User: How can a small helical binder cover exposed aromatic side chains while also satisfying the charges and backbone groups around them? That is the problem at this site on a DUF1801 domain-containing protein from Actinomycetaceae.

Target: MTANFALPLDPQSFLCSIPDRQVREDCCELAQIMTRITGQNPVMWGPSIVGFGRLDRKENPHCMCDGLEVGFAPRSGKIFLYLRRYSHHYEDLIAQMGDVRKGRASIAFDSLSELDRDVLEDLITYAWEDCSISEE

Starting 70-residue minibinder: SLERDVRQVLELLRALRGRFRAWRDRFGVDDAIFIARQPVQGLEQVYPEAARSPEVRELIREIYRELAAQ

The predicted pose of the binder on its target:
């Protein structure tokens, strides 16, 4: 059974509450981009992660998702984008994107203006379209 | 009811504990800790009375101890 941690917290209220204007505007824009690419409404994964997932998916043995398939959070002065697979799977796109810090399955950046928008949207598209299947 | 909310919160917290290893494997330990703390904090906001029950408080404490030991 896939646990769903999406809570009745309002993503728009969270986005509007971000104090730094540049971070707020970037997070709002990122939420719009991800809504368009995923076709899903954003949901809050706790107080500060804006997540996107197929929330009606249940008992899918080919998906290791738990409602956070892709998502982002403003954190420590950066914006973290969470991916479905390890970052090295997307190495070519990440290398073209701009000045980002790589985590195991995430990237972090200071501002959307530092990133190539087409490459960012390709990355989100590929991360969303990948099914999280254990192919060990 | 409070009783129903406590049951629901306990079930969600137990499911969260079961997911941490997958999150750690996928995201690495630092990101996984951040990701795991988010639904705990969210449950405390959404169900504040249930979160004050002794059973829920103890389970949250156990989860935070496990995260701190990573």
């Amino acid at each position: 059974m896939t646990a769903n941690f999406a809570l009745p917290l309002d993503p728009q209220s969270f986005l509007c509450s971000i104090p730094d204007r540049q971070v707020r505007e970037d997070c709002c824009e990122l939420a719009q981009i991800m809504t368009r690419i995923t076709g899903q409404n954003p949901v809050m994964w706790g107080p500060s992660i804006v997540g996107f997932g197929r929330l009606d998916r249940k008992e899918n043995p080919h998906c290791m998702c738990d409602g956070l398939e892709v998502g982002f959070a403003p954190r420590s002065g950066k914006i973290f984008l969470y991916l479905r697979r390890y970052s090295h799977h997307y190495e070519d796109l990440i290398a073209q994107m701009g000045d980002v810090r790589k985590g195991r399955a995430s990237i972090a950046f200071d501002s959307l203006s530092e990133l190539d928008r087409d490459v960012l949207e390709d990355l989100i598209t590929y991360a969303w379209e990948d099914c999280s299947i254990s192919e060990e | 009811s409070l009783e129903r909310d406590v049951r629901q919160v306990l079930e969600l917290l137990r499911a969260l504990r079961g997911r941490f290893r997958a999150w750690r494997d996928r995201f690495g330990v630092d990101d996984a800790i951040f990701i795991a703390r988010q639904p705990v904090q969210g449950l405390e906001q959404v169900y504040p009375e249930a979160a004050r029950s002794p059973e829920v408080r103890e389970l949250i404490r156990e989860i935070y101890r496990e995260l701190a030991a990573q």

Model: Nonpolar surfaces need a matching shape, and polar groups taken out of water need new partners. All structures and binding effects here are computed predictions, with no experimental measurement behind them. Each mutant is compared with the parent, the best design so far.

User: Binder D30, in helix 2, only grazes target R75. What does D30N do?

Model: Predicted binding is weaker, so D30 stays. The asparagine grazes R75 too, but losing the negative charge may remove a longer-range attraction to that arginine.

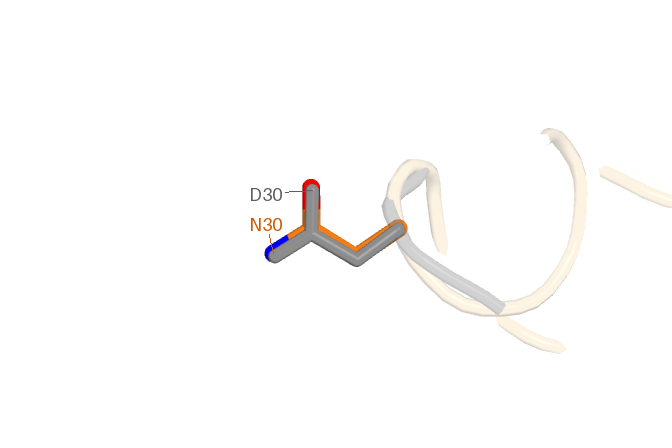
D30N is shown with the old side chain gray and the new one orange; target residues, blue in close-ups, are too distant to appear here. The close-ups each come from a single predicted structure, whose polar contacts are dashed; the text counts only contacts that most of the models share.

User: Binder L16, in helix 1, rests against target F5. What about L16V?

Model: It outperforms the parent in silico and is carried forward. Valine still meets F5. The smaller side chain may fit the ring more comfortably, though the contacts alone do not explain the gain.

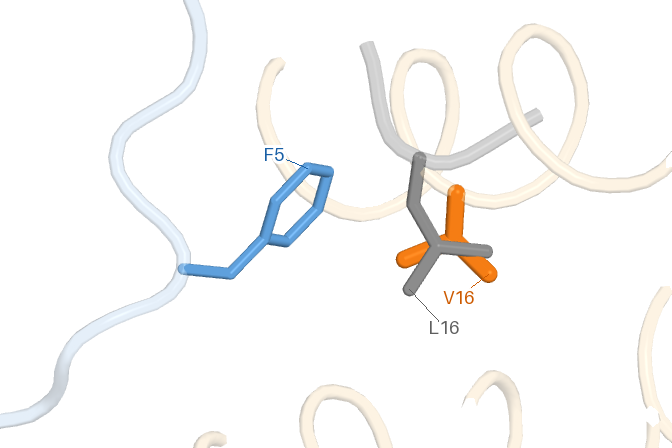
L16V is shown beside target F5.

User: Binder L43, in helix 2, lies against target L7. How does L43Y fare?

Model: The score is about level, and the parent stands. Tyrosine keeps the L7 contact, while binder I35 loses target L68. There seems to be room for a ring, but no net benefit.

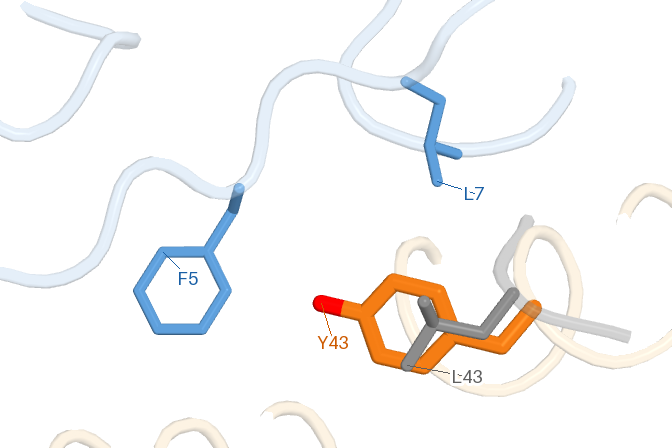
L43Y is shown with target F5 and L7.

User: Binder loop residue G28 skims target R104. Binder Q38, in helix 2, contacts target W45, P47, S48 and I49, hydrogen-bonding to the S48 side chain and the backbone of S48 and I49. What happens with G28Y plus Q38S?

Model: This mutant is far inferior by the score and is dropped. It has no reliably predicted placement on the target. Serine is probably too short to replace glutamine's hydrogen bonds, and tyrosine may strain the loop, but the effects cannot be separated.

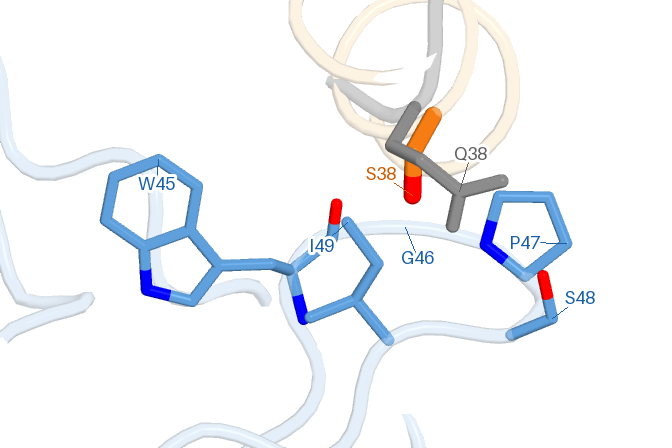
Q38S is overlaid on the parent's pose, near target W45, G46, P47, S48 and I49.

User: Binder Q8, in helix 1, has no consistent target contact, and P39, in helix 2, touches target F5 in the parent. What about Q8E with P39L?

Model: Predicted binding is stronger, and both mutations enter the parent. E8 still has no steady partner, while L39 reaches both target F5 and W45. Binder D31 gains target Y82, although binder I35 loses target L68 and Y82, and binder D25 loses its backbone hydrogen bond to target Y86. Leucine plausibly fills the space between the rings and suits a helix better than proline, but neither mutation is tested alone.

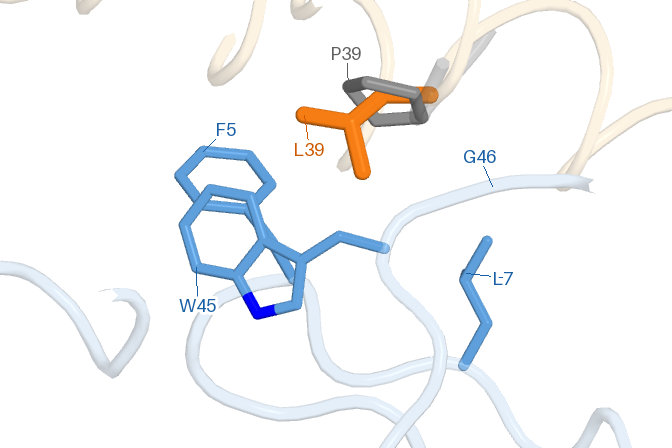
P39L is shown with target F5, L7, W45 and G46.

User: Binder Q45, in helix 2, leans on target P47. Does Q45R change anything?

Model: Predicted binding is essentially unchanged, so Q45 remains. Arginine keeps P47 and adds target L9, which suggests that extra contact here is worth little.

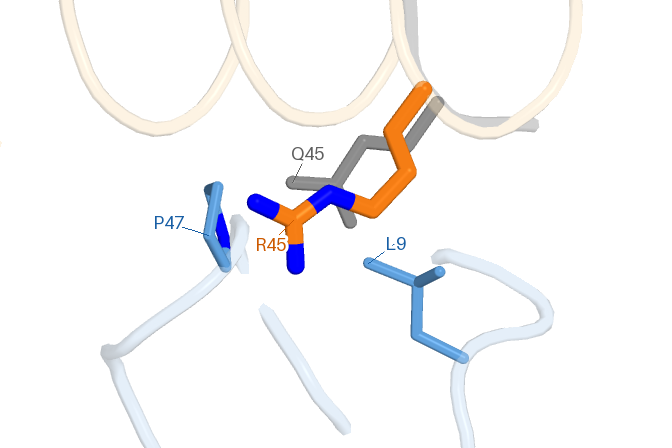
Q45R is shown near target L9 and P47.

User: Its binder neighbour V46 sits against target P8 and L9. And V46I?

Model: It roughly ties with the parent in silico and is not kept. Isoleucine adds target L7, which also gains binder L39 but loses binder L43. The packing appears to be redistributed without improving.

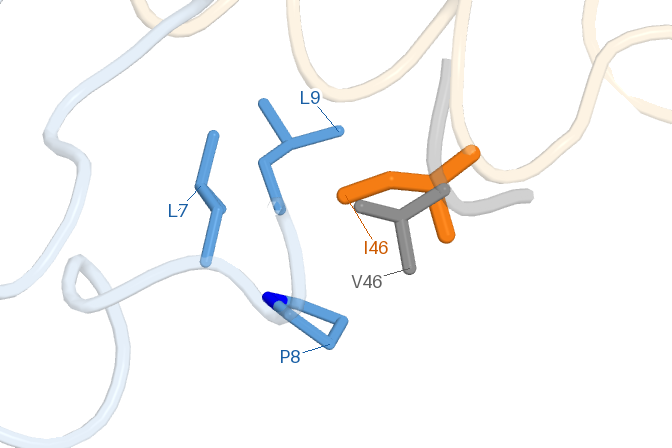
V46I is shown with target L7, P8 and L9.

User: Binder R24, in helix 1, has a backbone hydrogen bond with target R104. What follows from R24K?

Model: The mutant is superior by the score and becomes the parent. Lysine only brushes R104, but binder D25 regains its backbone hydrogen bond to target Y86. A small adjustment at this end of the helix may account for the gain.

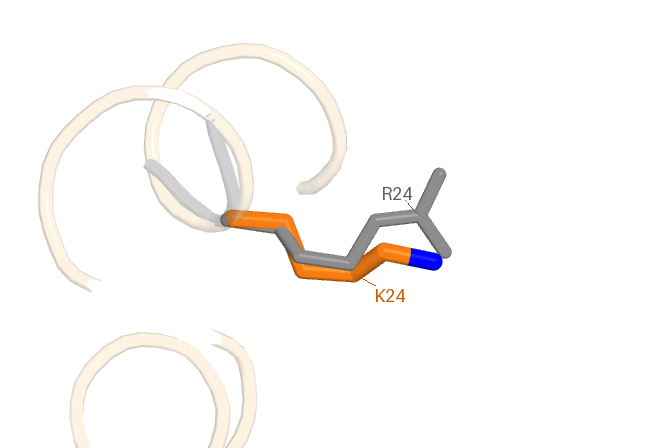
R24K is shown with no target residue near enough to draw.

User: Binder L39 spans target F5 and W45. How does L39V compare?

Model: Predicted binding is much weaker, so leucine stays. Valine holds only W45. Binder A15 and R19 lose the contact they have with target F5 in the parent, and R19 loses its salt bridge to target D66. Binder L12 picks up F5, and binder W23 and I35 pick up target L68, apparently without compensating. Valine is probably too short to bridge the rings.

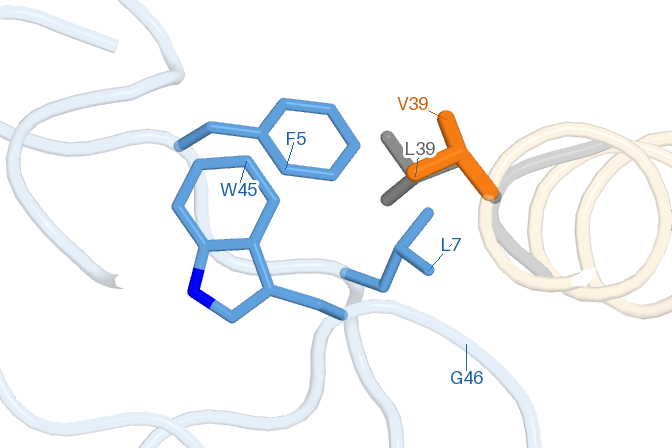
L39V is shown among target F5, L7, W45 and G46.

User: Binder L43 still contacts target L7. What about L43V?

Model: There is little difference by the score, and L43 is retained. Valine scarcely reaches L7, binder L12 gains target F5, and binder Q45 shifts from target P47 to L9. Together with L43Y, this suggests a tolerant position.

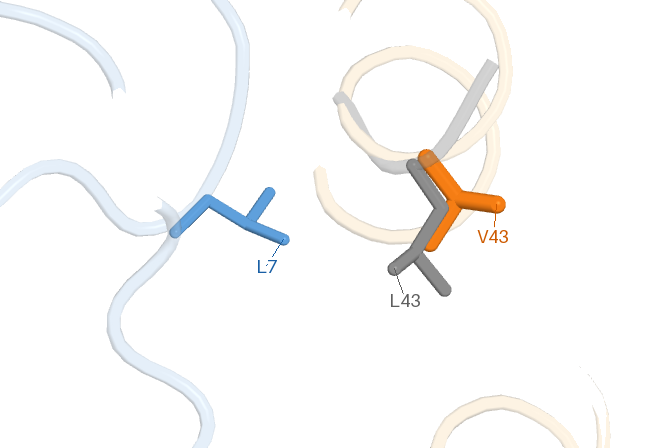
L43V is shown beside target L7.

User: Binder F27, in helix 1, covers target Y82 and A105, while F34, in helix 2, covers target I49, A73 and R75. What do F27H and F34Q do together?

Model: They underperform by a wide margin in silico, and neither is kept. The prediction settles on no dependable binding arrangement. Polar replacements probably cover these largely nonpolar surfaces poorly, though each mutation's share is unknown.

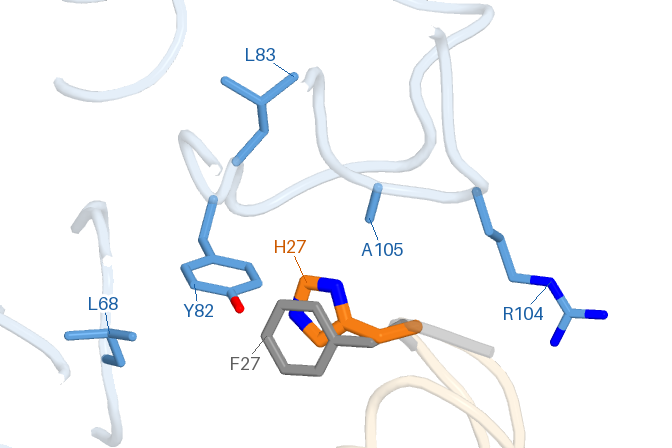
F27H is shown with target L68, Y82, L83, R104 and A105.

User: Returning to binder L39, against target F5 and W45, what does L39F give?

Model: It is far inferior by the score, leaving the parent in place. Phenylalanine touches target F5 and L7 but leaves W45. Binder V16 loses target F5, and hydrogen bonds disappear from binder W23 to target D66 and from binder Q38 to the target I49 backbone. The ring seems too bulky to sit where leucine does.

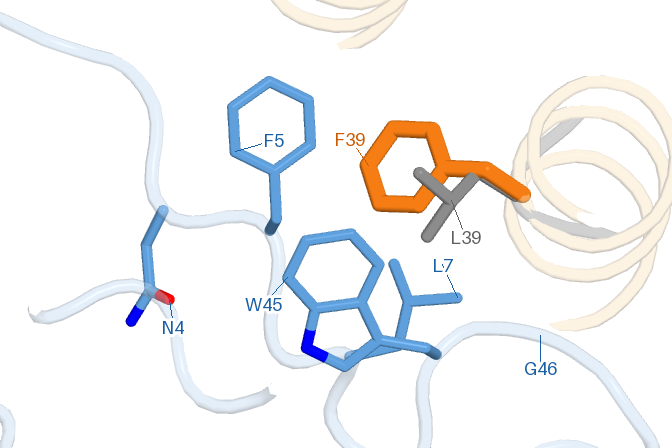
L39F is shown with target N4, F5, L7, W45 and G46.

User: Binder F34 lies across target I49, A73 and R75. What about F34L alone?

Model: Predicted binding is far weaker, so F34 stays. Leucine retains only R75. Binder I35 also loses target I49, and hydrogen bonds vanish between binder D30 and target R75 and between binder D31 and target S106. Hydrophobicity alone seems insufficient, and this patch probably needs the ring's breadth.

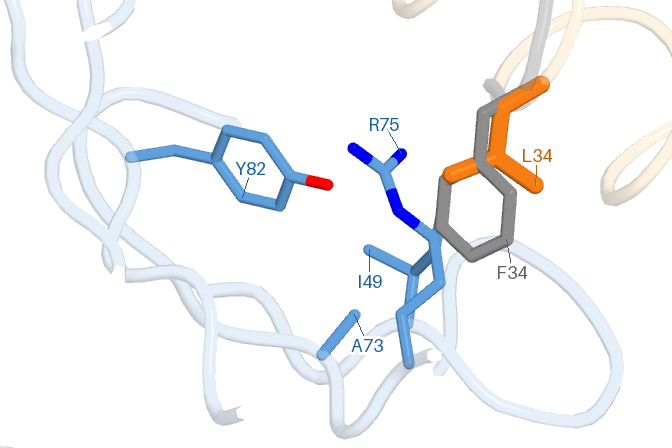
F34L is shown with target I49, A73, R75 and Y82.

User: Binder I35, in helix 2, nestles against target W45 and I49. How does I35T do?

Model: It underperforms the parent in silico and is set aside. Threonine keeps W45 but loses I49. Binder D30 loses its backbone hydrogen bond to target R75, and binder D31 loses target Y82. A smaller side chain bearing a hydroxyl likely suits this greasy spot less well.

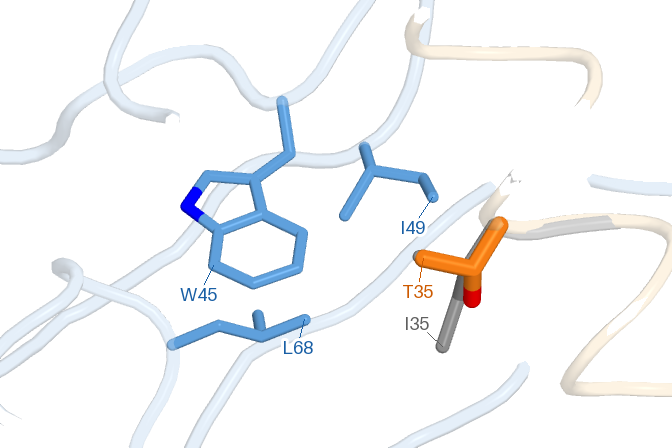
I35T is shown with target W45, I49 and L68.

User: Binder R26, in helix 1, hydrogen-bonds to the backbone of target L68, E69 and L83, close to the like-charged target R84. Binder L43 touches target L7. What about R26K with L43F?

Model: The pair is far inferior by the score and is discarded. Lysine bonds to the backbone of target L83 and R84 and rests against R84 and A105, giving up L68 and E69. Phenylalanine meets target F5 and L7, and binder V46 gains L7. Since binder position 43 tolerates other changes, losing arginine's broad hydrogen-bonding group is a plausible cause, but no mutant isolates it.

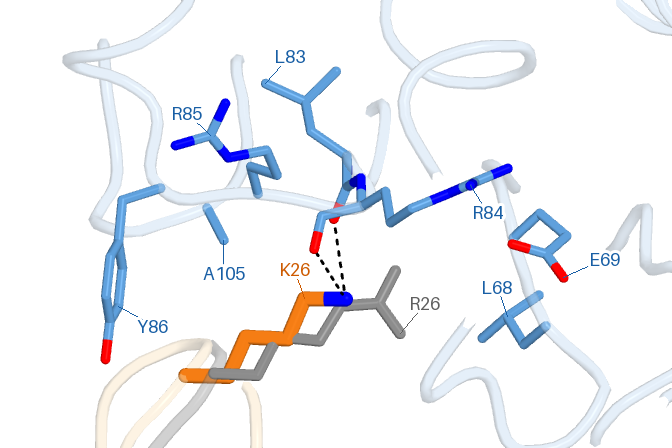
R26K is shown with target L68, E69, L83, R84, R85, Y86 and A105.

User: Binder Q45 still rests on target P47. What does Q45I do?

Model: Predicted binding is weaker, and glutamine is kept. Isoleucine also touches P47, while the distant backbone hydrogen bond between binder D25 and target Y86 is lost. The local contacts do not explain why arginine is tolerated here and isoleucine is not.

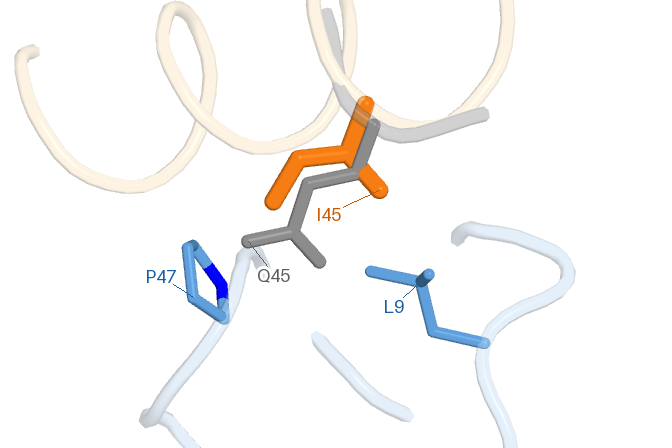
Q45I is shown near target L9 and P47.

User: Which design comes out best overall?

Model: The one carrying Q8E, L16V, R24K and P39L. It is far superior to the start by the score, and its interface is predicted with confidence.

Final design: SLERDVREVLELLRAVRGRFRAWKDRFGVDDAIFIARQLVQGLEQVYPEAARSPEVRELIREIYRELAAQ

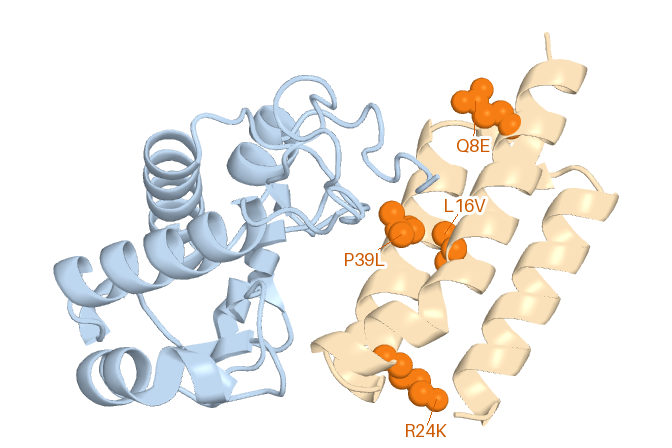
The whole final complex is shown with the target pale blue, the binder pale orange and side chains that differ from the start as orange spheres.

User: What does this target want from a binder?

Model: The predictions favor closely fitted nonpolar side chains on helix 2: leucine at 39 across target F5 and W45, phenylalanine at 34 over target I49, A73 and R75, and isoleucine at 35 against target W45 and I49. On helix 1, they prefer valine to leucine at 16, while binder W23 and F27 supply aromatic packing whose individual worth is untested.

Around that core, they favor aspartate at binder position 30 and lysine at 24. Binder R26 and Q38 bond to the target backbone and look worth keeping, though the evidence comes from double mutants. Binder R19 and D31 add modelled salt bridges to target D66 and R75, respectively.

Binder positions 43 and 46 appear tolerant. The changes to avoid, by these predictions, are shrinking or enlarging L39, removing the ring at 34, making the core polar and placing isoleucine at 45.